The target, a DUF695 domain-containing protein from Bacteroidota, posed a problem of mixed chemistry. Its site interleaves acidic and amide side chains with aromatic and aliphatic ones, so a binder must cover greasy patches while still satisfying the polar groups between them. The binder here was a nanobody, altered by successive swaps. All structures and binding outcomes below were computed, and none was measured in an assay.

Target sequence: MAKARCFDIALIKFKEIQNRFPHLIMTLDYDDEFVDLSMEIPKQSGIDFDICLNLQNEDELHIVTNYLWCQFFSAHSELLVEKFFESVVGLINGNYRILQYVRNDEVYKAFLQKPKDDNWETIYKGYQKIRMPWTTVKKNVIQNGKDSKLITIHKVNS

Starting nanobody: QVQLQESGGGLVQAGGSLRLSCAASGSSISTYAMGWYRQAPGKQRELVAHSRDEDFLSYADSVKGRFTISRDNAKNTVYLQMNSLKPEDTAVYYCNAMVERRRFGPKDYWGQGTQVTVSS

In silico complex, binder last:
Amino acid sequence: MAKARCFDIALIKFKEIQNRFPHLIMTLDYDDEFVDLSMEIPKQSGIDFDICLNLQNEDELHIVTNYLWCQFFSAHSELLVEKFFESVVGLINGNYRILQYVRNDEVYKAFLQKPKDDNWETIYKGYQKIRMPWTTVKKNVIQNGKDSKLITIHKVNS
Amino acid sequence: QVQLQESGGGLVQAGGSLRLSCAASGSSISTYAMGWYRQAPGKQRELVAHSRDEDFLSYADSVKGRFTISRDNAKNTVYLQMNSLKPEDTAVYYCNAMVERRRFGPKDYWGQGTQVTVSS
Repeated sequence: MAKARCFDIALIKFKEIQNRFPHLIMTLDYDDEFVDLSMEIPKQSGIDFDICLNLQNEDELHIVTNYLWCQFFSAHSELLVEKFFESVVGLINGNYRILQYVRNDEVYKAFLQKPKDDNWETIYKGYQKIRMPWTTVKKNVIQNGKDSKLITIHKVNS
Repeated sequence: QVQLQESGGGLVQAGGSLRLSCAASGSSISTYAMGWYRQAPGKQRELVAHSRDEDFLSYADSVKGRFTISRDNAKNTVYLQMNSLKPEDTAVYYCNAMVERRRFGPKDYWGQGTQVTVSS
């Protein structure tokens, strides 16, 4: 019962995303051998990078990009489903951004951010590994409809 | 496909230590990125520590310097050594195996979780 509900919730939200952007190619897949439901939004006119959405393990909503992998636990929570939906819409329309922290040419953490006043609010934190204990840190901003920017900052404490 | 079973959780005093283990079966952990996540009641599940392989480790800022992920490919087991525990570390801890797929992004496999409770 609860598991079937999460599938229905995800399907409704994926279709709402399709309906919100009727000129974009978005392909639903019900037959993936590894996930319960997925939707691919490939790089295309109006979309600067691939976005894949999926429901895994019955109730986990995922947003997958080359720059950040977001996992929303779980689709039982109306608040988290709405956060997932708003995040997808925000990524597509360019209102949300991904901020990556890069050290030694490797991403070691990345944040999904929405606008808040004149600044950015982090709504999801993803962590990548680092190996080197001291290095220069750079920022990489990925935002649909805007050129990527690499900004050098000095090493952060610890 | 891969099945994960956590152990080592329990009740511990603040400042104490615990070692979590994650035994994998059905597949070798050498082909997966392995990780530990945690989820407190009413909160979003968050990454704690991640091991892409033996050389590429990462940690959440809140546990850096206190927690250590390690793996033993021969025993098909991943560990989380947790030192200097704080009440805010109280959560269910989940072992994760992730494989990148060519299409539709990564696939997660999860254990059932083990409760860690840190009392003051």

Residues are numbered sequentially along each chain, not by an antibody scheme. Swaps always refer to the binder, and each design was built from, and compared with, the best design so far, initially the starting nanobody.

## Design 1: S58R+R101D+P106I

The S58R+R101D+P106I variant was predicted to bind less avidly than the starting nanobody. In the binder's CDR2, Ser58 had hydrogen-bonded to the backbone of target Gln128. In CDR3, Arg101 had formed a salt bridge with target Asp32, and Pro106 had rested against target Val64 and Trp69. The variant could not be placed reliably on the target. An aspartate facing Asp32 would plausibly be repelled, but no swap could be blamed individually.

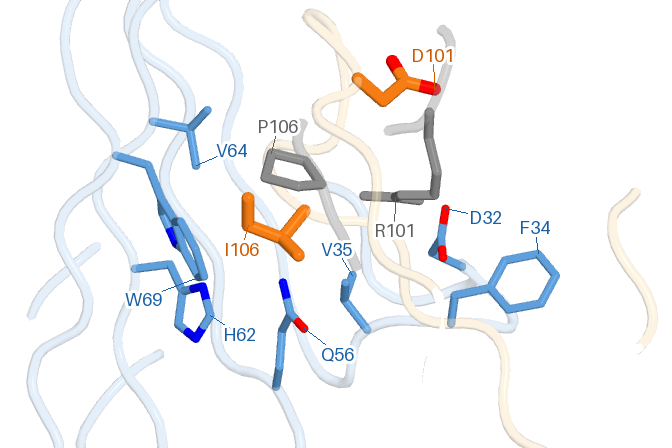
P106I and R101D among target Asp32, Phe34, Val64 and Trp69, with old side chains in gray, new ones in orange and target residues in blue. Dashes in these pictures mark polar contacts in a single prediction; the description keeps to bonds found in a majority of the models.

## Design 2: K107R

With K107R present, the binder's hold was expected to loosen. Its CDR3 Lys107 had lain against target Phe34 and hydrogen-bonded to that residue's backbone and to target Asn57. Arginine preserved the charge, yet no dependable binding geometry emerged, suggesting that the shape of the side chain also mattered.

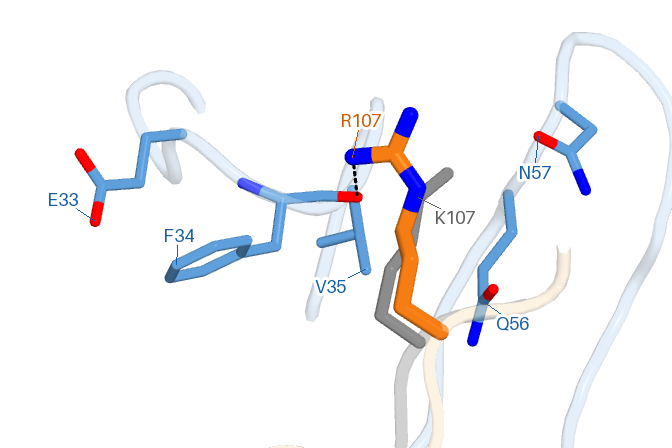
K107R beside target Phe34, Gln56 and Asn57.

## Design 3: D55W

The D55W variant's modelled grip was looser than before. The binder's Asp55, in CDR2, had made no persistent contact with the target, and the tryptophan variant's position was uncertain. The contacts did not explain this loss.

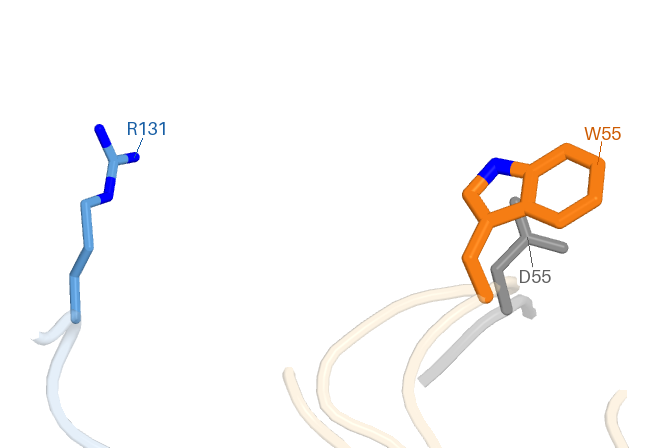
D55W near target Arg131.

## Design 4: L57T+K107G+Y109F

L57T+K107G+Y109F was predicted to disfavor binding. The binder's Leu57 in CDR2 had only grazed target Lys129 and Ile130, as its Tyr109 in CDR3 had grazed target Phe34. No trustworthy complex was obtained. Removal of the well-connected Lys107 side chain was the likeliest cause, though it was not isolated here.

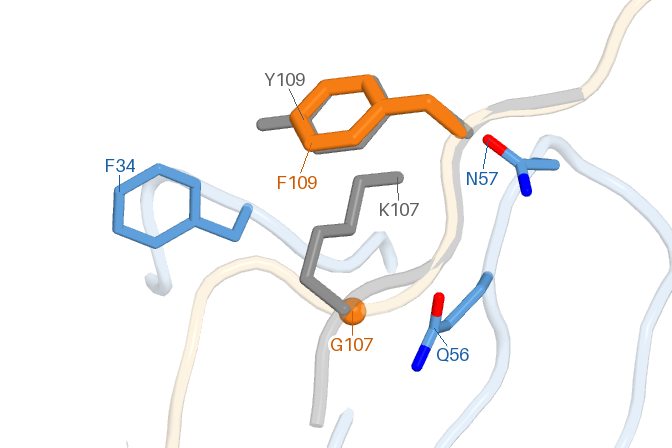
K107G and Y109F, laid onto the earlier design's pose, with target Phe34, Gln56 and Asn57.

## Design 5: S58H

The binder bearing S58H underperformed the starting nanobody in the predictions. Its Ser58 had sat against target Gln128 and Lys129, bonding to the backbone of the former, whereas histidine left the binding mode unresolved. A bulky ring may have been unable to reproduce the close approach of a small polar group.

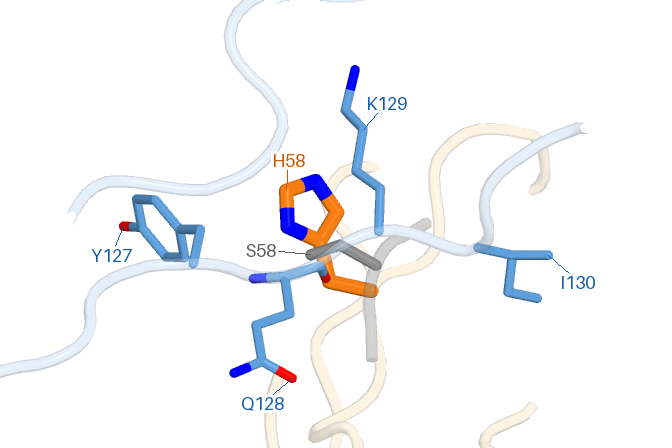
S58H alongside target Tyr127, Gln128 and Lys129.

## Design 6: K107M

As for K107M, the binder ended up with worse predicted binding and no well-defined placement. Methionine resembles lysine in its long, flexible chain but lacks the amino group. Nonpolar contact with target Phe34 therefore seemed insufficient without the hydrogen bonds to its backbone and to target Asn57.

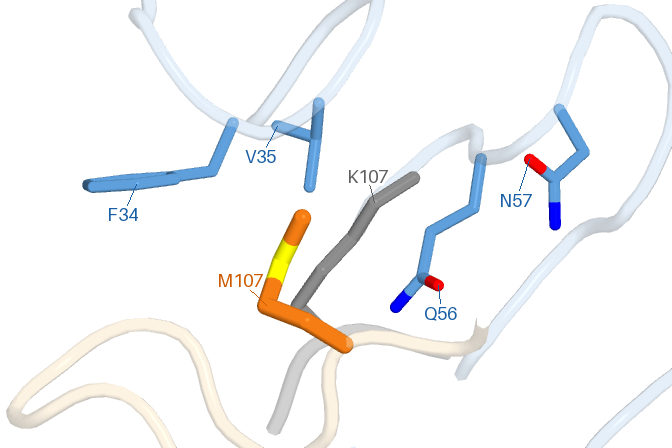
K107M with target Phe34, Val35 and Asn57.

## Design 7: F104G

The F104G variant was predicted to bind far more avidly than the starting nanobody and became the best design so far. The binder's Phe104, in CDR3, had pressed against target Asp29, Asp32, Ser38, Glu40 and Cys52. Glycine gave up all of this and kept only the backbone hydrogen bond to target Asn54. The ring had probably been a liability, since it covered carboxylates that prefer water or a cation. Glycine may also have let the loop settle more comfortably.

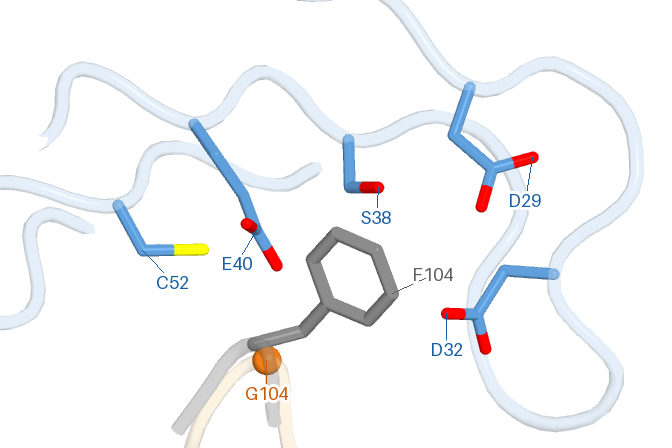
F104G facing target Asp29, Asp32, Ser38, Glu40 and Cys52.

## Design 8: M98G+R101K+D108G

With M98G+R101K+D108G in CDR3, the hold was expected to loosen greatly relative to the F104G design. The binder's Met98 had leaned on target Trp69, its Arg101 had paired with target Asp32, and its Asp108 had hydrogen-bonded to target Gln56, Asn57 and Gln71. The variant found no credible position. Two further glycines may have stripped useful surface and slackened the loop, but the individual effects were inseparable.

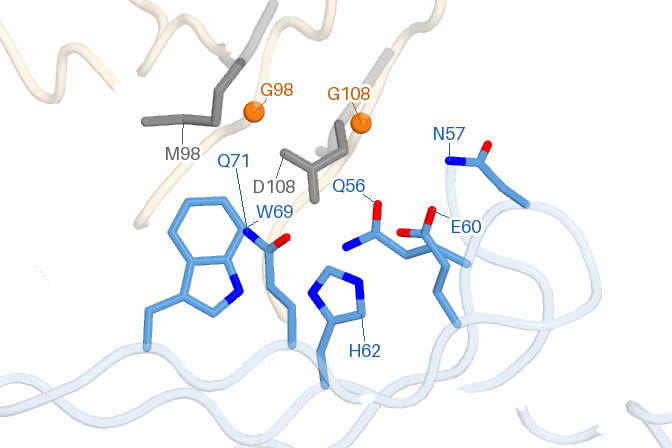
D108G and M98G near target Gln56, Asn57, Trp69 and Gln71.

## Design 9: P106M

The P106M variant's computed grip was far looser than before. The binder's Pro106 had contacted target Val64 and Trp69 while its backbone bonded to target Gln56, and with methionine the complex became indeterminate. Proline restricts the backbone, which may have been especially valuable while the two preceding residues were both glycine.

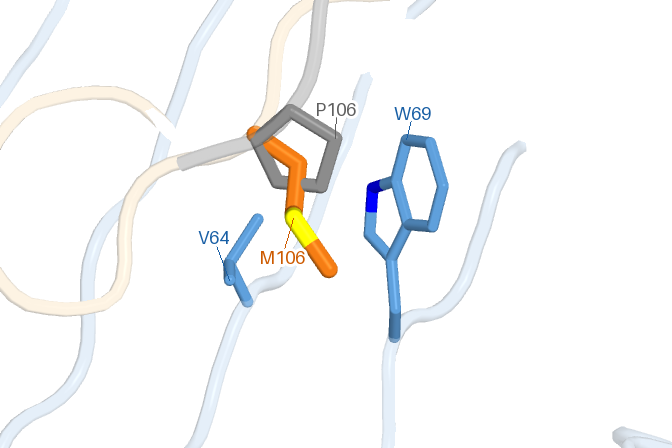
P106M against target Val64 and Trp69.

## Design 10: K107S

K107S was predicted to disfavor binding strongly. In the F104G design, the binder's Lys107 still lay along target Phe34 and bonded to target Asn57, but the serine variant could not be positioned with confidence. Serine is polar, yet was presumably too short to do both jobs.

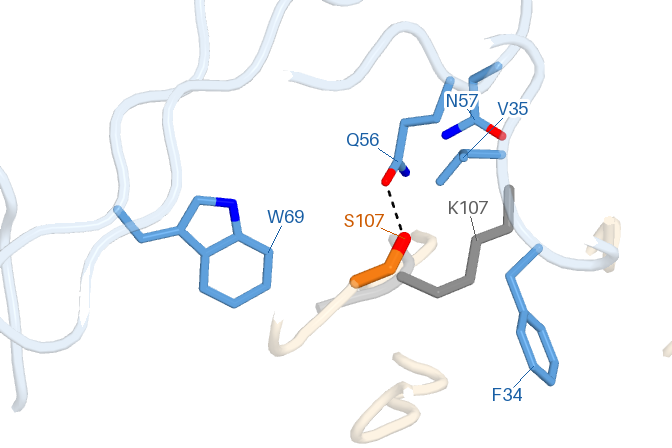
K107S near target Phe34, Gln56 and Asn57.

## Design 11: R101I+G104T+K107Y

The binder bearing R101I+G104T+K107Y fell far short of the best design so far in predicted binding, and no reliable arrangement was found. These CDR3 swaps removed the cation paired with target Asp32, put a side chain back beside target Asn54, and replaced the lysine that reached target Asn57. Any of them could have contributed.

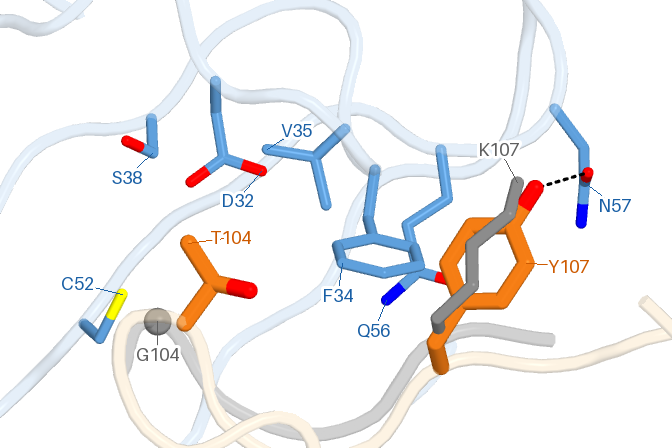
G104T and K107Y among target Asp32, Phe34, Ser38, Cys52 and Asn57.

## Design 12: F56H

As for F56H, predicted binding ended up about as good as before, and the swap was not retained. The binder's Phe56, in CDR2, had by now been lying against target Arg131. Histidine made no lasting contact, and the binder's framework Ala60 also lost touch with target Tyr127. These contacts apparently contributed little.

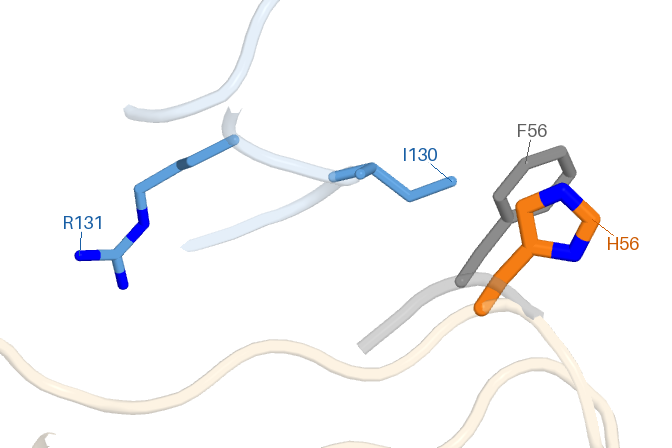
F56H near target Ile130 and Arg131.

## Design 13: S58D+G105M+P106M

The S58D+G105M+P106M variant was predicted to bind more avidly than the F104G design and replaced it as the best design so far. The binder shifted on the target. Its Asp58 met target Tyr127, where serine had met target Gln128 and Lys129. In CDR3, Gly105 had merely brushed target Val64, whereas Met105 spread over target Asp32, Phe34 and Val35. The binder's Met106 kept the backbone bond to target Gln56 and the contact with Trp69, though not that with Val64.

Elsewhere, the binder's Arg102 gained a salt bridge to target Asp32. Its framework lost contacts with target Gln71 and Tyr127, along with the salt bridge from binder Asp61 to target Lys109. P106M alone had been strongly unfavorable, so its effect evidently depended on context. The new nonpolar surface at position 105 may have helped, but the gain belonged to the combination.

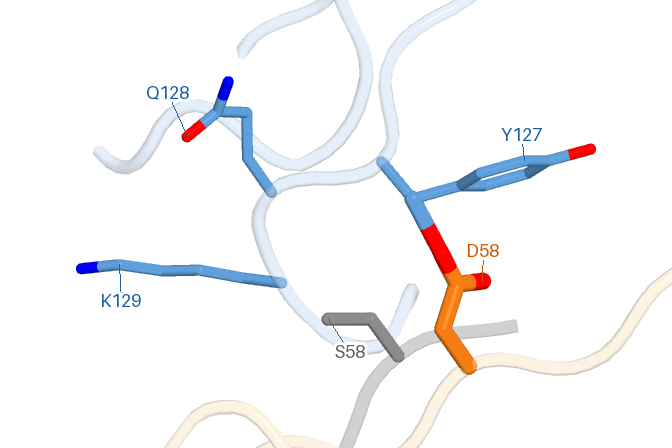
S58D beside target Tyr127, Gln128 and Lys129.

## Design 14: D108I

With D108I added, the hold was expected to tighten, and this became the best design so far. The binder's Asp108, in CDR3, had hydrogen-bonded to target Gln71 but sat close to the like charge of target Glu60. Isoleucine preserved the backbone bonds to target Gln56 and Asn57 and nestled against target His62 and Trp69. Nearby, the binder's Met106 reached target Val64, and its Lys107 regained the bond to the backbone of target Phe34. Relief of repulsion and better nonpolar contact probably outweighed the lost hydrogen bond.

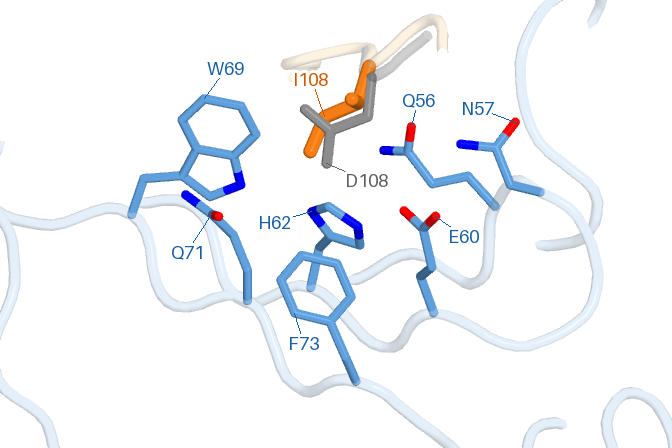
D108I among target Glu60, His62, Trp69 and Gln71.

## Design 15: R101V+M106V+K107R

The R101V+M106V+K107R variant's modelled grip was looser than that of the D108I design. In CDR3, Val101 still touched target Phe34, while the shorter Val106 kept target Trp69 but no longer reached Val64. The binder's Arg107 retained the lysine's contacts and added a hydrogen bond to target Gln56, and its framework Trp110 gained contact with target Glu60. Poorer filling at position 106 may have mattered, although the contacts did not single out a cause.

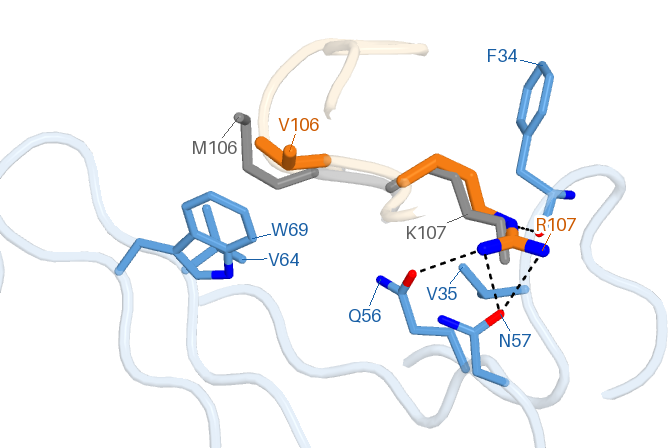
K107R and M106V with target Phe34, Gln56, Asn57, Val64 and Trp69.

## Design 16: D58I+R101M+Y109A

D58I+R101M+Y109A was predicted to disfavor binding strongly. The binder's Asp58 had by this stage formed a hydrogen bond to the backbone of target Gln128, which isoleucine lost, touching only target Tyr127. In CDR3, Met101 stayed on target Phe34, Ala109 gave up tyrosine's faint contact with it, and Lys107 lost its bond to that residue's backbone. New contacts from binder Arg52 to the backbone of target Val107, and from binder Ile108 to target Phe73, did not compensate. The missing hydrogen bonds offered a plausible explanation, though no swap was isolated.

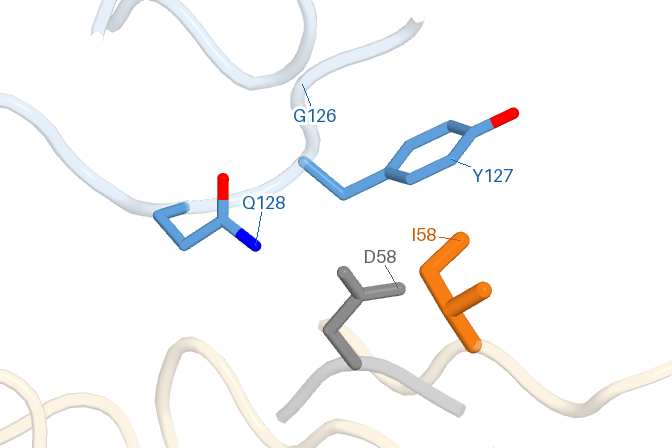
D58I next to target Gly126, Tyr127 and Gln128.

## Design 17: L57Y+M98F+R103N

The binder bearing L57Y+M98F+R103N underperformed the best design so far in the predictions. Its Tyr57 remained peripheral in CDR2, and in CDR3 Phe98 lay against target Trp69 as methionine had. The clearest change was that the binder's Arg103 had formed a salt bridge with target Asp50, whereas asparagine only skimmed target Glu40 and Cys52. Losing this ion pair may have driven the decline, despite an added contact between binder Met105 and target Asp32.

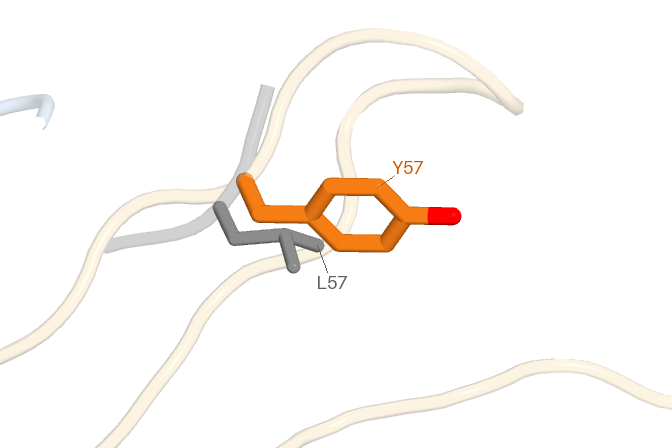
L57Y, with no target residue close enough to be drawn.

## The final design and what the site favors

The best design overall was design 14, which carried S58D+F104G+G105M+P106M+D108I. It had a confidently modelled interface and was predicted to bind far better than the starting nanobody.

Final nanobody: QVQLQESGGGLVQAGGSLRLSCAASGSSISTYAMGWYRQAPGKQRELVAHSRDEDFLDYADSVKGRFTISRDNAKNTVYLQMNSLKPEDTAVYYCNAMVERRRGMMKIYWGQGTQVTVSS

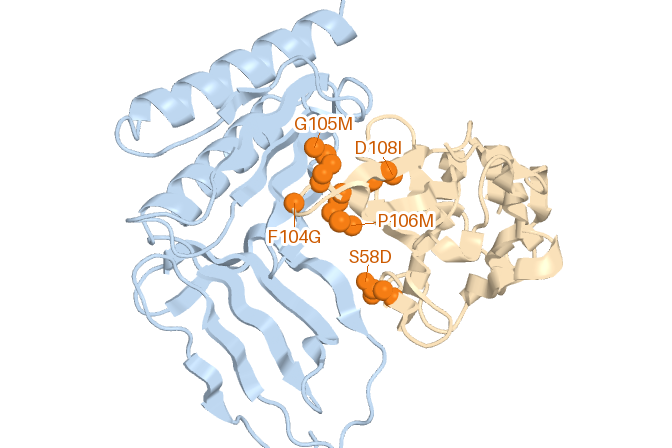
The whole final complex, with the target in pale blue, the binder in pale orange and side chains that differ from the start as orange spheres.

The predictions favored an interface carried mainly by CDR3. Its backbone bonded to target Gln56 and Asn57, while nonpolar side chains at binder positions 98, 106 and 108 gathered around target Trp69, and Met105 covered target Val35. The binder's Arg102 and Arg103 answered target Asp32, Glu40 and Asp50. Support came from binder Tyr37, Arg45 and Trp110 around target Phe73, and from a salt bridge between binder Arg52 and target Glu106.

Single swaps gave the firmest guidance, favoring glycine over phenylalanine at binder position 104, isoleucine over aspartate at 108, and lysine at 107 over arginine, methionine or serine. Less directly, the predictions favored a small polar residue at 58, arginine at 101 and 103, and methionines at 105 and 106 introduced together with Asp58. They argued against an aromatic ring on the target's acidic patch, a carboxylate beside target Glu60, tryptophan at binder position 55, and methionine in place of the binder's Pro106 without those accompanying swaps.